A nanobody against a Bacteroidota cytochrome c domain

The starting design was a 121-residue nanobody set against a cytochrome c domain-containing protein from Bacteroidota. All structures and binding effects described here were computed, and none was measured.

Target: MRFIIIVLCGILIFSSCRNKSKQKNDTVSDNMFMAEVSRVYGFKCAICHGKEGVSVIKTAPNLTESQMTLEERIAIIKYGKTSMPPQKDVLDAKTIKGLALYIERFK

Starting nanobody: QVQLVESGGGLVQAGGSLRLSCAASGYTSSIFGVGWFRQAPGKEREGVAAMEWIGGYALYADSVKGRFTISRDKGKNTVYLQMDSLKPEDTATYYCAALPDLGGGDFDWHWGQGTQVTVSS

Co-folded model of the target and the binder:
Amino acid sequence: MRFIIIVLCGILIFSSCRNKSKQKNDTVSDNMFMAEVSRVYGFKCAICHGKEGVSVIKTAPNLTESQMTLEERIAIIKYGKTSMPPQKDVLDAKTIKGLALYIERFK
Amino acid sequence: QVQLVESGGGLVQAGGSLRLSCAASGYTSSIFGVGWFRQAPGKEREGVAAMEWIGGYALYADSVKGRFTISRDKGKNTVYLQMDSLKPEDTATYYCAALPDLGGGDFDWHWGQGTQVTVSS
Repeated sequence: MRFIIIVLCGILIFSSCRNKSKQKNDTVSDNMFMAEVSRVYGFKCAICHGKEGVSVIKTAPNLTESQMTLEERIAIIKYGKTSMPPQKDVLDAKTIKGLALYIERFK
Repeated sequence: QVQLVESGGGLVQAGGSLRLSCAASGYTSSIFGVGWFRQAPGKEREGVAAMEWIGGYALYADSVKGRFTISRDKGKNTVYLQMDSLKPEDTATYYCAALPDLGGGDFDWHWGQGTQVTVSS
């Protein structure tokens, strides 16, 4: 009887802690992911498109003026276009989608 | 702080060549990319060439494509611009630039002092 009650209380405490930790870890993980996406933009994109999407070299278009849908932007990043190199073989799909969402902020 | 020092500018006849060098020092963080910019009197500064630091992918302004080549030596922290088939229109002050990782998703171009290139007809 006494051991069963102690185990039940322990399970409830652990369940509550896990839920809070899971929510906190998800929020921290999302913030860390978007920080990594910003760094990848700097590393892969900003040398041509600029910190805020205003092109450094006129060969690269201004991202501030883009009319692309999210899906179109993902495809351009994946497969490249003209002078823009493809990223599908060097970045995973989650990161490419993150870049497409990151670039939306420049509009 | 990051310091960039250009060298190799000068006076050259049209059709000639120059090689610009840029020594980078004071980096405490990684570099995302490097580039060369130029500004002629009365004109806006324009990007001439840019390159990924690690991967080495390069992009050029249409006006210099096929005549100019950006390169780097990662071991020496040095950036180069080989300029061939020079034209009077290439006359400008040339600036080396680097794009360091400033941390926290922050990054911005840092420029050198510039070196003069004059192409006579």

Residues are numbered sequentially along each chain, without an antibody numbering scheme. The nanobody sat across a target helix and the loops beyond it. Phe32 in CDR1 lay on the helix at target Arg39, Gly42 and Phe43, while CDR2 reached toward target Thr59 and Pro85. From CDR3, Leu99, Phe107 and Trp109 gathered around target Ala46 and Ile47, and Asp101 and Asp106 formed salt bridges with target Arg39 and Lys51, respectively.

The first variant combined Phe32Ser in CDR1 with Leu59Tyr in CDR2, and its predicted grip loosened. No reliable pose emerged. Serine may have been too small to cover the helix, or tyrosine too bulky for leucine's place against target Cys48 and Thr59. Both mutations were dropped.

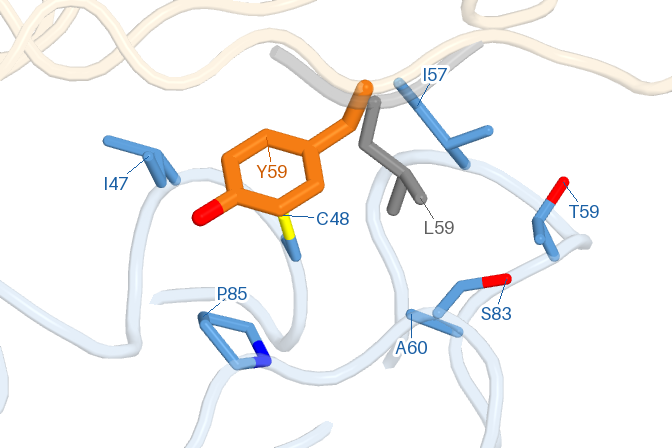
Leu59Tyr is overlaid on the earlier pose near target Cys48 and Thr59, with the old side chain gray, the new one orange and target residues blue. Only one of the repeated predictions is pictured each time, with dashes for its possible hydrogen bonds; the discussion ignores those that don't recur across predictions.

Gly33Val in CDR1 appeared highly detrimental to predicted binding, leaving no convincing pose. The glycine had only grazed target Ile47, so perhaps there was no room for a side chain, or the loop needed glycine's backbone freedom.

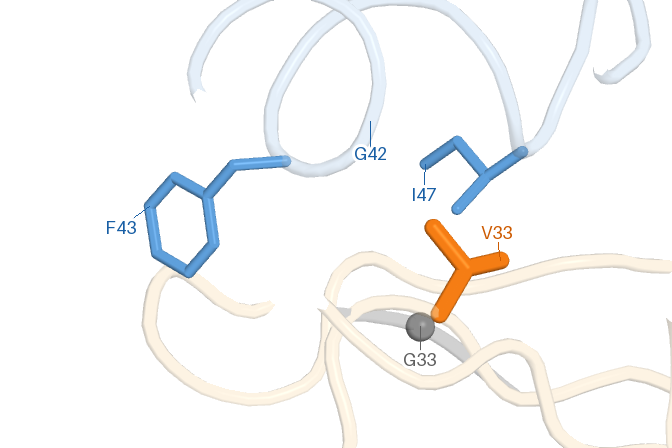
Gly33Val is overlaid on the earlier pose beside target Gly42, Phe43 and Ile47.

In the model, Tyr57Phe in CDR2 left binding about the same and was not kept. Removing the hydroxyl cost a hydrogen bond to the backbone of target Ser83, but the ring still rested on target Pro85, suggesting that the bond added little.

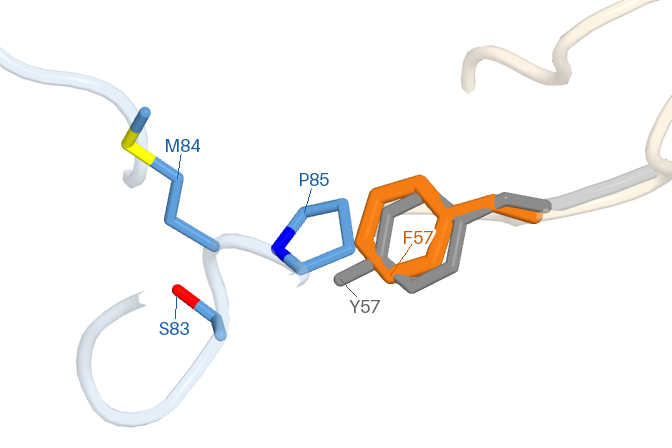
Tyr57Phe is shown with target Ser83, Met84 and Pro85.

Introducing Glu52Gln into CDR2 left the predicted grip essentially unchanged. The salt bridge to target Lys44 gave way to a hydrogen bond with its backbone, and packing on target Ile47 survived. The charge seemed dispensable, but the starting design remained the best so far.

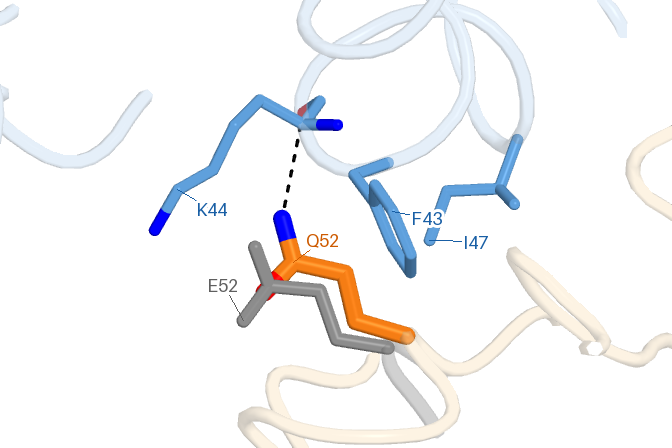
Glu52Gln is shown with target Phe43, Lys44 and Ile47.

The next variant carried Phe32Leu and Trp109Asp, which greatly loosened the modelled grip. The nanobody could not be placed with confidence. Its Trp109 had covered target Ile47 and Val56, a greasy surface ill suited to a carboxylate, although the simultaneous change on the helix prevented assigning blame.

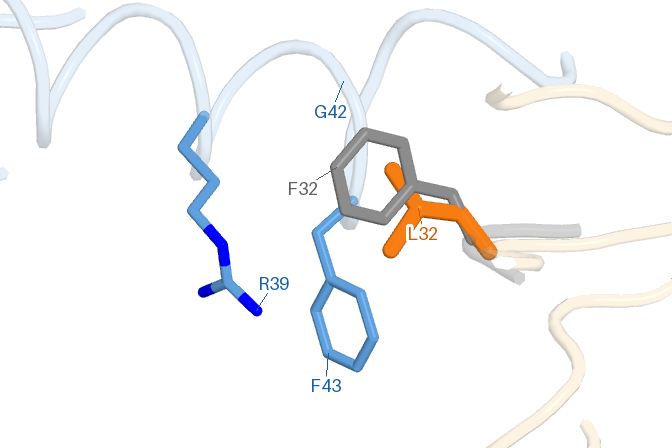
Phe32Leu is overlaid on the earlier pose near target Arg39, Gly42 and Phe43.

Leu99Pro in CDR3 appeared harmful to predicted binding and gave no dependable pose. Leucine had nestled against target Ala46 and Ile47. Proline reaches less far and constrains the backbone, and either could have disturbed that fit.

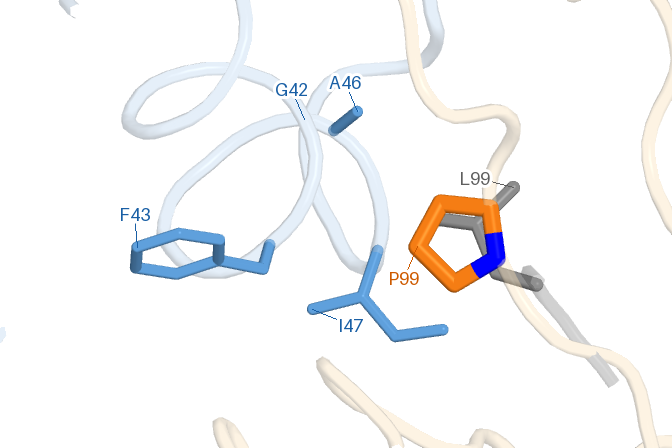
Leu99Pro is shown with target Gly42, Phe43, Ala46 and Ile47.

In the model, Phe32Met made the nanobody neither better nor worse at binding and was set aside. Methionine, long and flexible, still covered target Arg39, Gly42 and Phe43, so an aromatic ring seemed unnecessary. Binder Glu52 lost its packing on target Ile47 without evident cost.

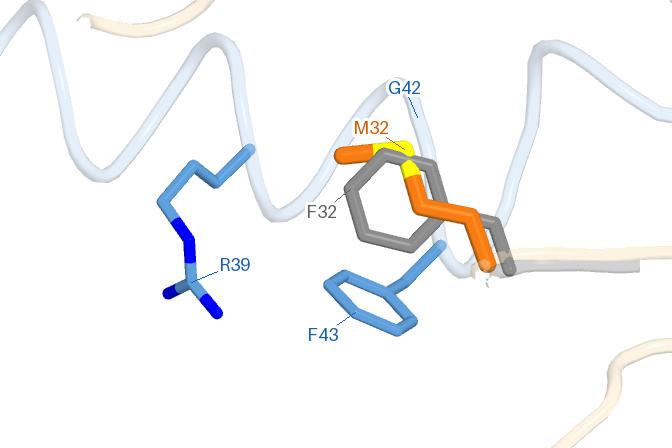
Phe32Met is shown with target Arg39, Gly42 and Phe43.

Adding Ile54Leu in CDR2 and Phe107Arg in CDR3 weakened the predicted hold, and the pose became uncertain. Binder Ile54 had touched target Phe43, while Phe107 had lain against target Tyr41, Gly42, Ala46 and Lys51, bonding to the last through its backbone. A positive charge beside that lysine was a plausible culprit, but neither mutation was tested alone.

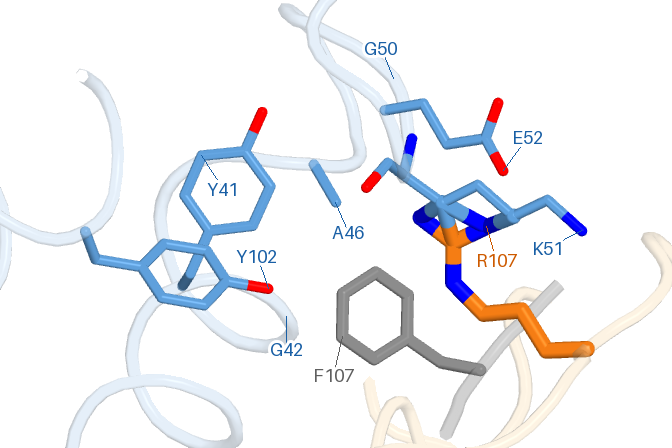
Phe107Arg is shown with nearby target residues, including Tyr41, Gly42, Ala46 and Lys51.

The nanobody was next altered by Met51Trp in CDR2, and its computed grip stayed much as it was. Both side chains merely brushed target Ile47, so the extra bulk apparently added no useful surface. Methionine was retained.

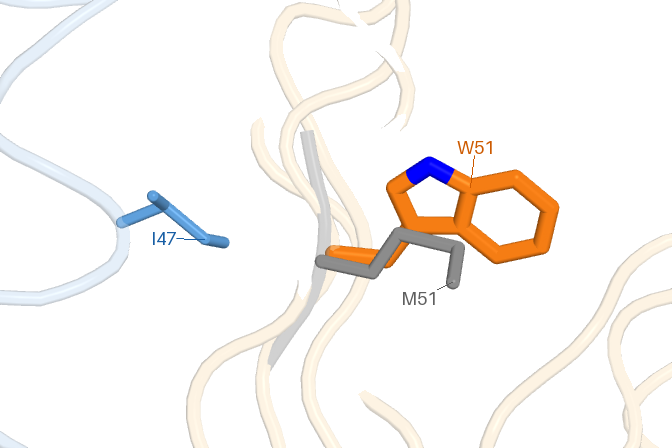
Met51Trp is shown with target Ile47.

Pro100Val in CDR3 appeared beneficial to predicted binding, making this variant the best design so far. Neither residue held a steady contact with the target. Elsewhere, binder Ala50 came to rest on target Ile47 as Glu52 left it. Releasing proline's constraint may have let the nanobody settle differently, but the contacts gave no direct explanation.

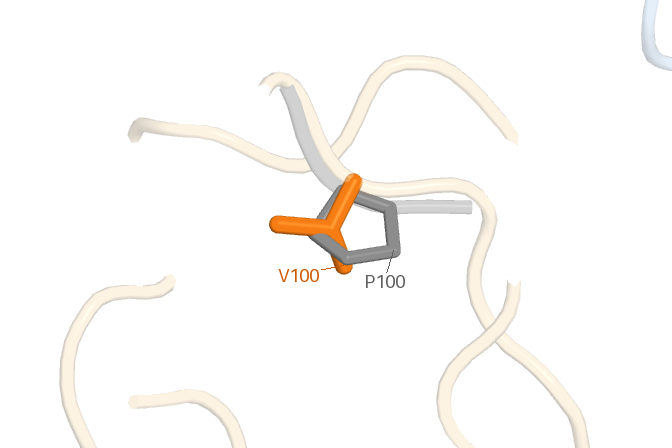
Pro100Val is shown, with no target residue close enough to draw.

In the model, Gly33Met with Leu59Ile left the nanobody far worse at binding, without a credible pose. Binder Leu59 had fitted against target Cys48, Thr59 and Ala60, where isoleucine's different branching might matter. A side chain replacing Gly33, next to target Ile47, echoed the earlier valine, though the pairing left its share uncertain.

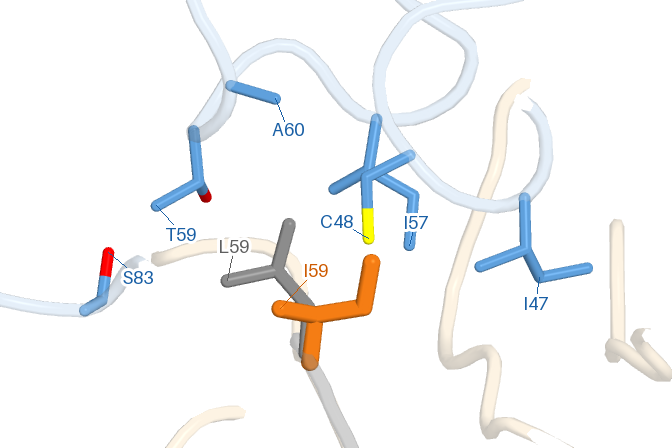
Leu59Ile is overlaid on the earlier pose near target Cys48, Thr59 and Ala60.

Grafting Phe32Leu and Tyr57Phe onto the best design so far loosened its predicted grip. Leucine kept target Gly42 and Phe43 but missed Arg39, while phenylalanine again held target Pro85 without the Ser83 bond. Since Tyr57Phe alone had been neutral, suspicion fell on the leucine.

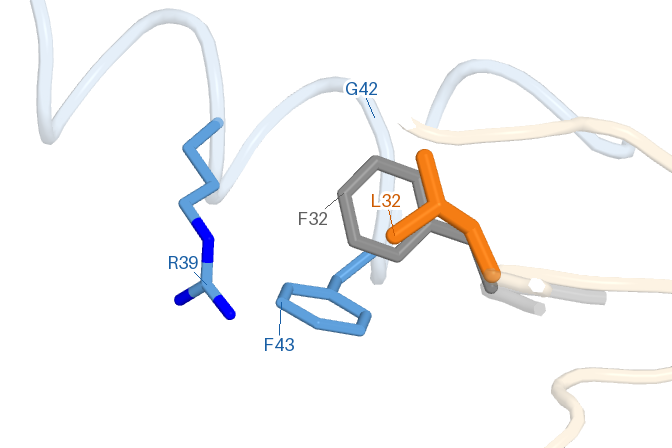
Phe32Leu is shown with target Arg39, Gly42 and Phe43.

Met51Tyr and Glu52Gln were then made together, tightening the modelled grip, and both were carried forward. Tyrosine only skimmed target Ile47, as methionine had, and glutamine again traded the salt bridge with target Lys44 for a bond to its backbone. Glu52Gln had been neutral in the starting design and Met51Tyr was never tried alone, so the source of the gain remained unclear.

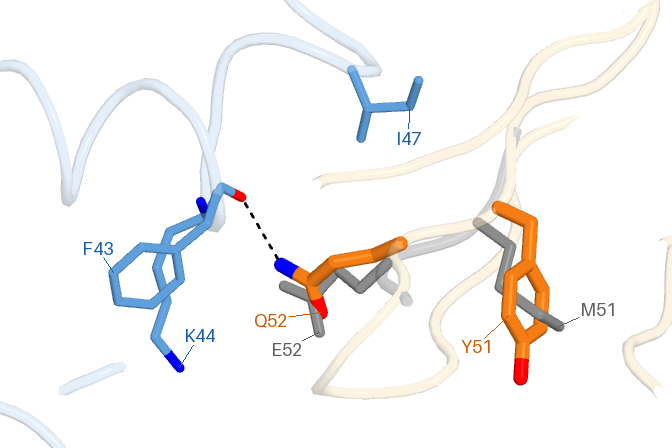
Met51Tyr and Glu52Gln are shown with target Phe43, Lys44 and Ile47.

Phe32Leu on its own appeared detrimental to predicted binding. Contact with target Gly42 and Phe43 persisted, but Arg39 was lost again. Methionine had preserved that contact, which suggested that reach along the helix mattered more than hydrophobicity alone.

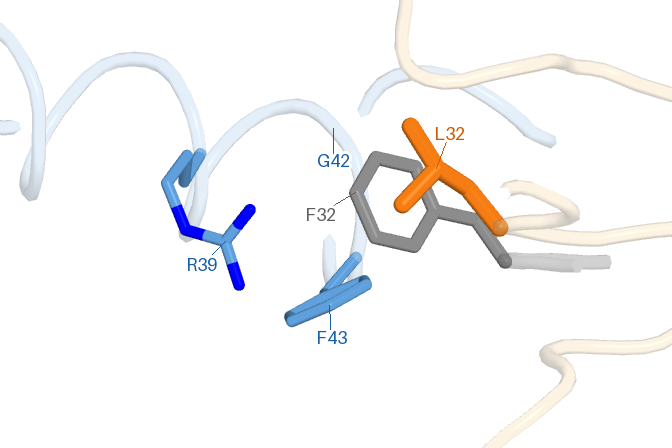
The single mutation Phe32Leu is shown with target Arg39, Gly42 and Phe43.

In the model, Gly35Asn in CDR1 made the nanobody a better binder, and it was kept. Glycine had scarcely reached target Ile47, whereas asparagine hydrogen-bonded to its backbone, probably satisfying a polar group amid nonpolar packing. Binder Gln52 also gained packing on target Ile47, and Leu99 on target Gly42.

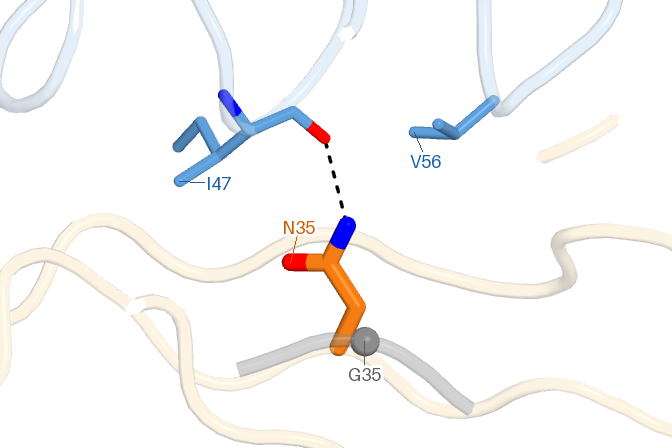
Gly35Asn is shown with target Ile47 and Val56.

Placing Phe32Ile in the best design so far weakened its predicted hold. Like leucine, isoleucine touched target Gly42 and Phe43 but fell short of Arg39, again pointing to side-chain length. Binder Leu99 also slipped off target Gly42.

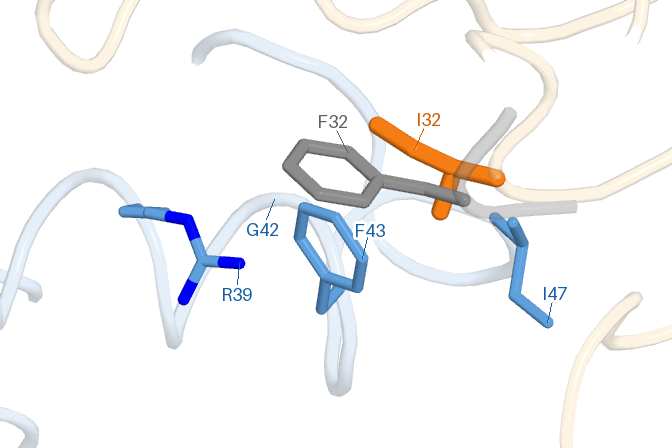
Phe32Ile is shown with target Arg39, Gly42, Phe43 and Ile47.

The nanobody was altered by Ile54Thr, which left its computed grip about where it was. The smaller, polar threonine made no lasting contact with target Phe43, and binder Leu99 again left target Gly42, so neither contact seemed essential. The mutation was not adopted.

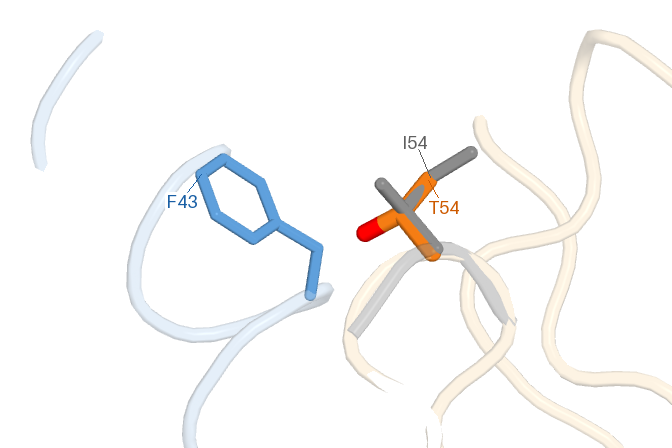
Ile54Thr is shown with target Phe43.

The best design overall carried Gly35Asn, Met51Tyr, Glu52Gln and Pro100Val. It was predicted to bind far better than the start, with moderate confidence in the interface. In its final model, Gln52 packed on target Ile47, although the bond to target Lys44 was no longer evident.

Final nanobody: QVQLVESGGGLVQAGGSLRLSCAASGYTSSIFGVNWFRQAPGKEREGVAAYQWIGGYALYADSVKGRFTISRDKGKNTVYLQMDSLKPEDTATYYCAALVDLGGGDFDWHWGQGTQVTVSS

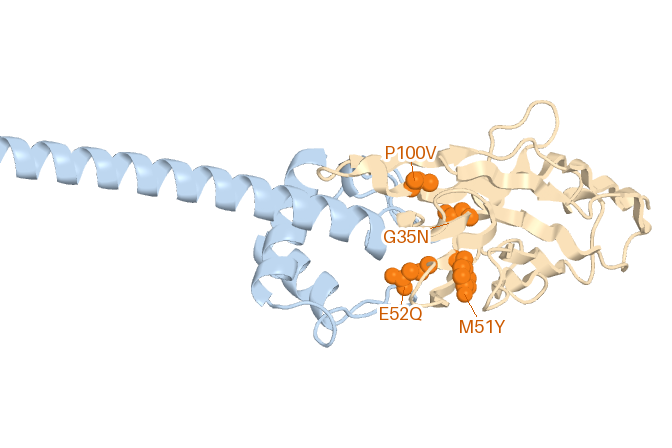
The final complex is shown with the target pale blue, the nanobody pale orange and the side chains that differ from the start as orange spheres.

The predictions favor a binder that surrounds target Ile47 with close packing, here from Ala50, Gln52, Leu99 and Trp109, and offers its backbone a polar partner such as Asn35. Along the helix, they favor a long nonpolar side chain at binder position 32, phenylalanine or methionine, that reaches target Arg39. Binder Phe107 against target Tyr41 and Ala46, Asp106 paired with target Lys51, Leu59 on target Cys48 and Thr59, and Phe37 and Trp109 on target Val56 completed the main contacts, though none was tested alone. Valine was preferred to proline at binder position 100, and Tyr51 with Gln52 was favored as a pair. The binder's hydroxyl at 57, charge at 52 and hydrophobic contact at 54 seemed optional. The predictions argue against shorter, branched side chains at 32, proline at 99 and replacing Gly33, and more tentatively against changing Leu59 or putting charges in place of the aromatic rings at 107 and 109.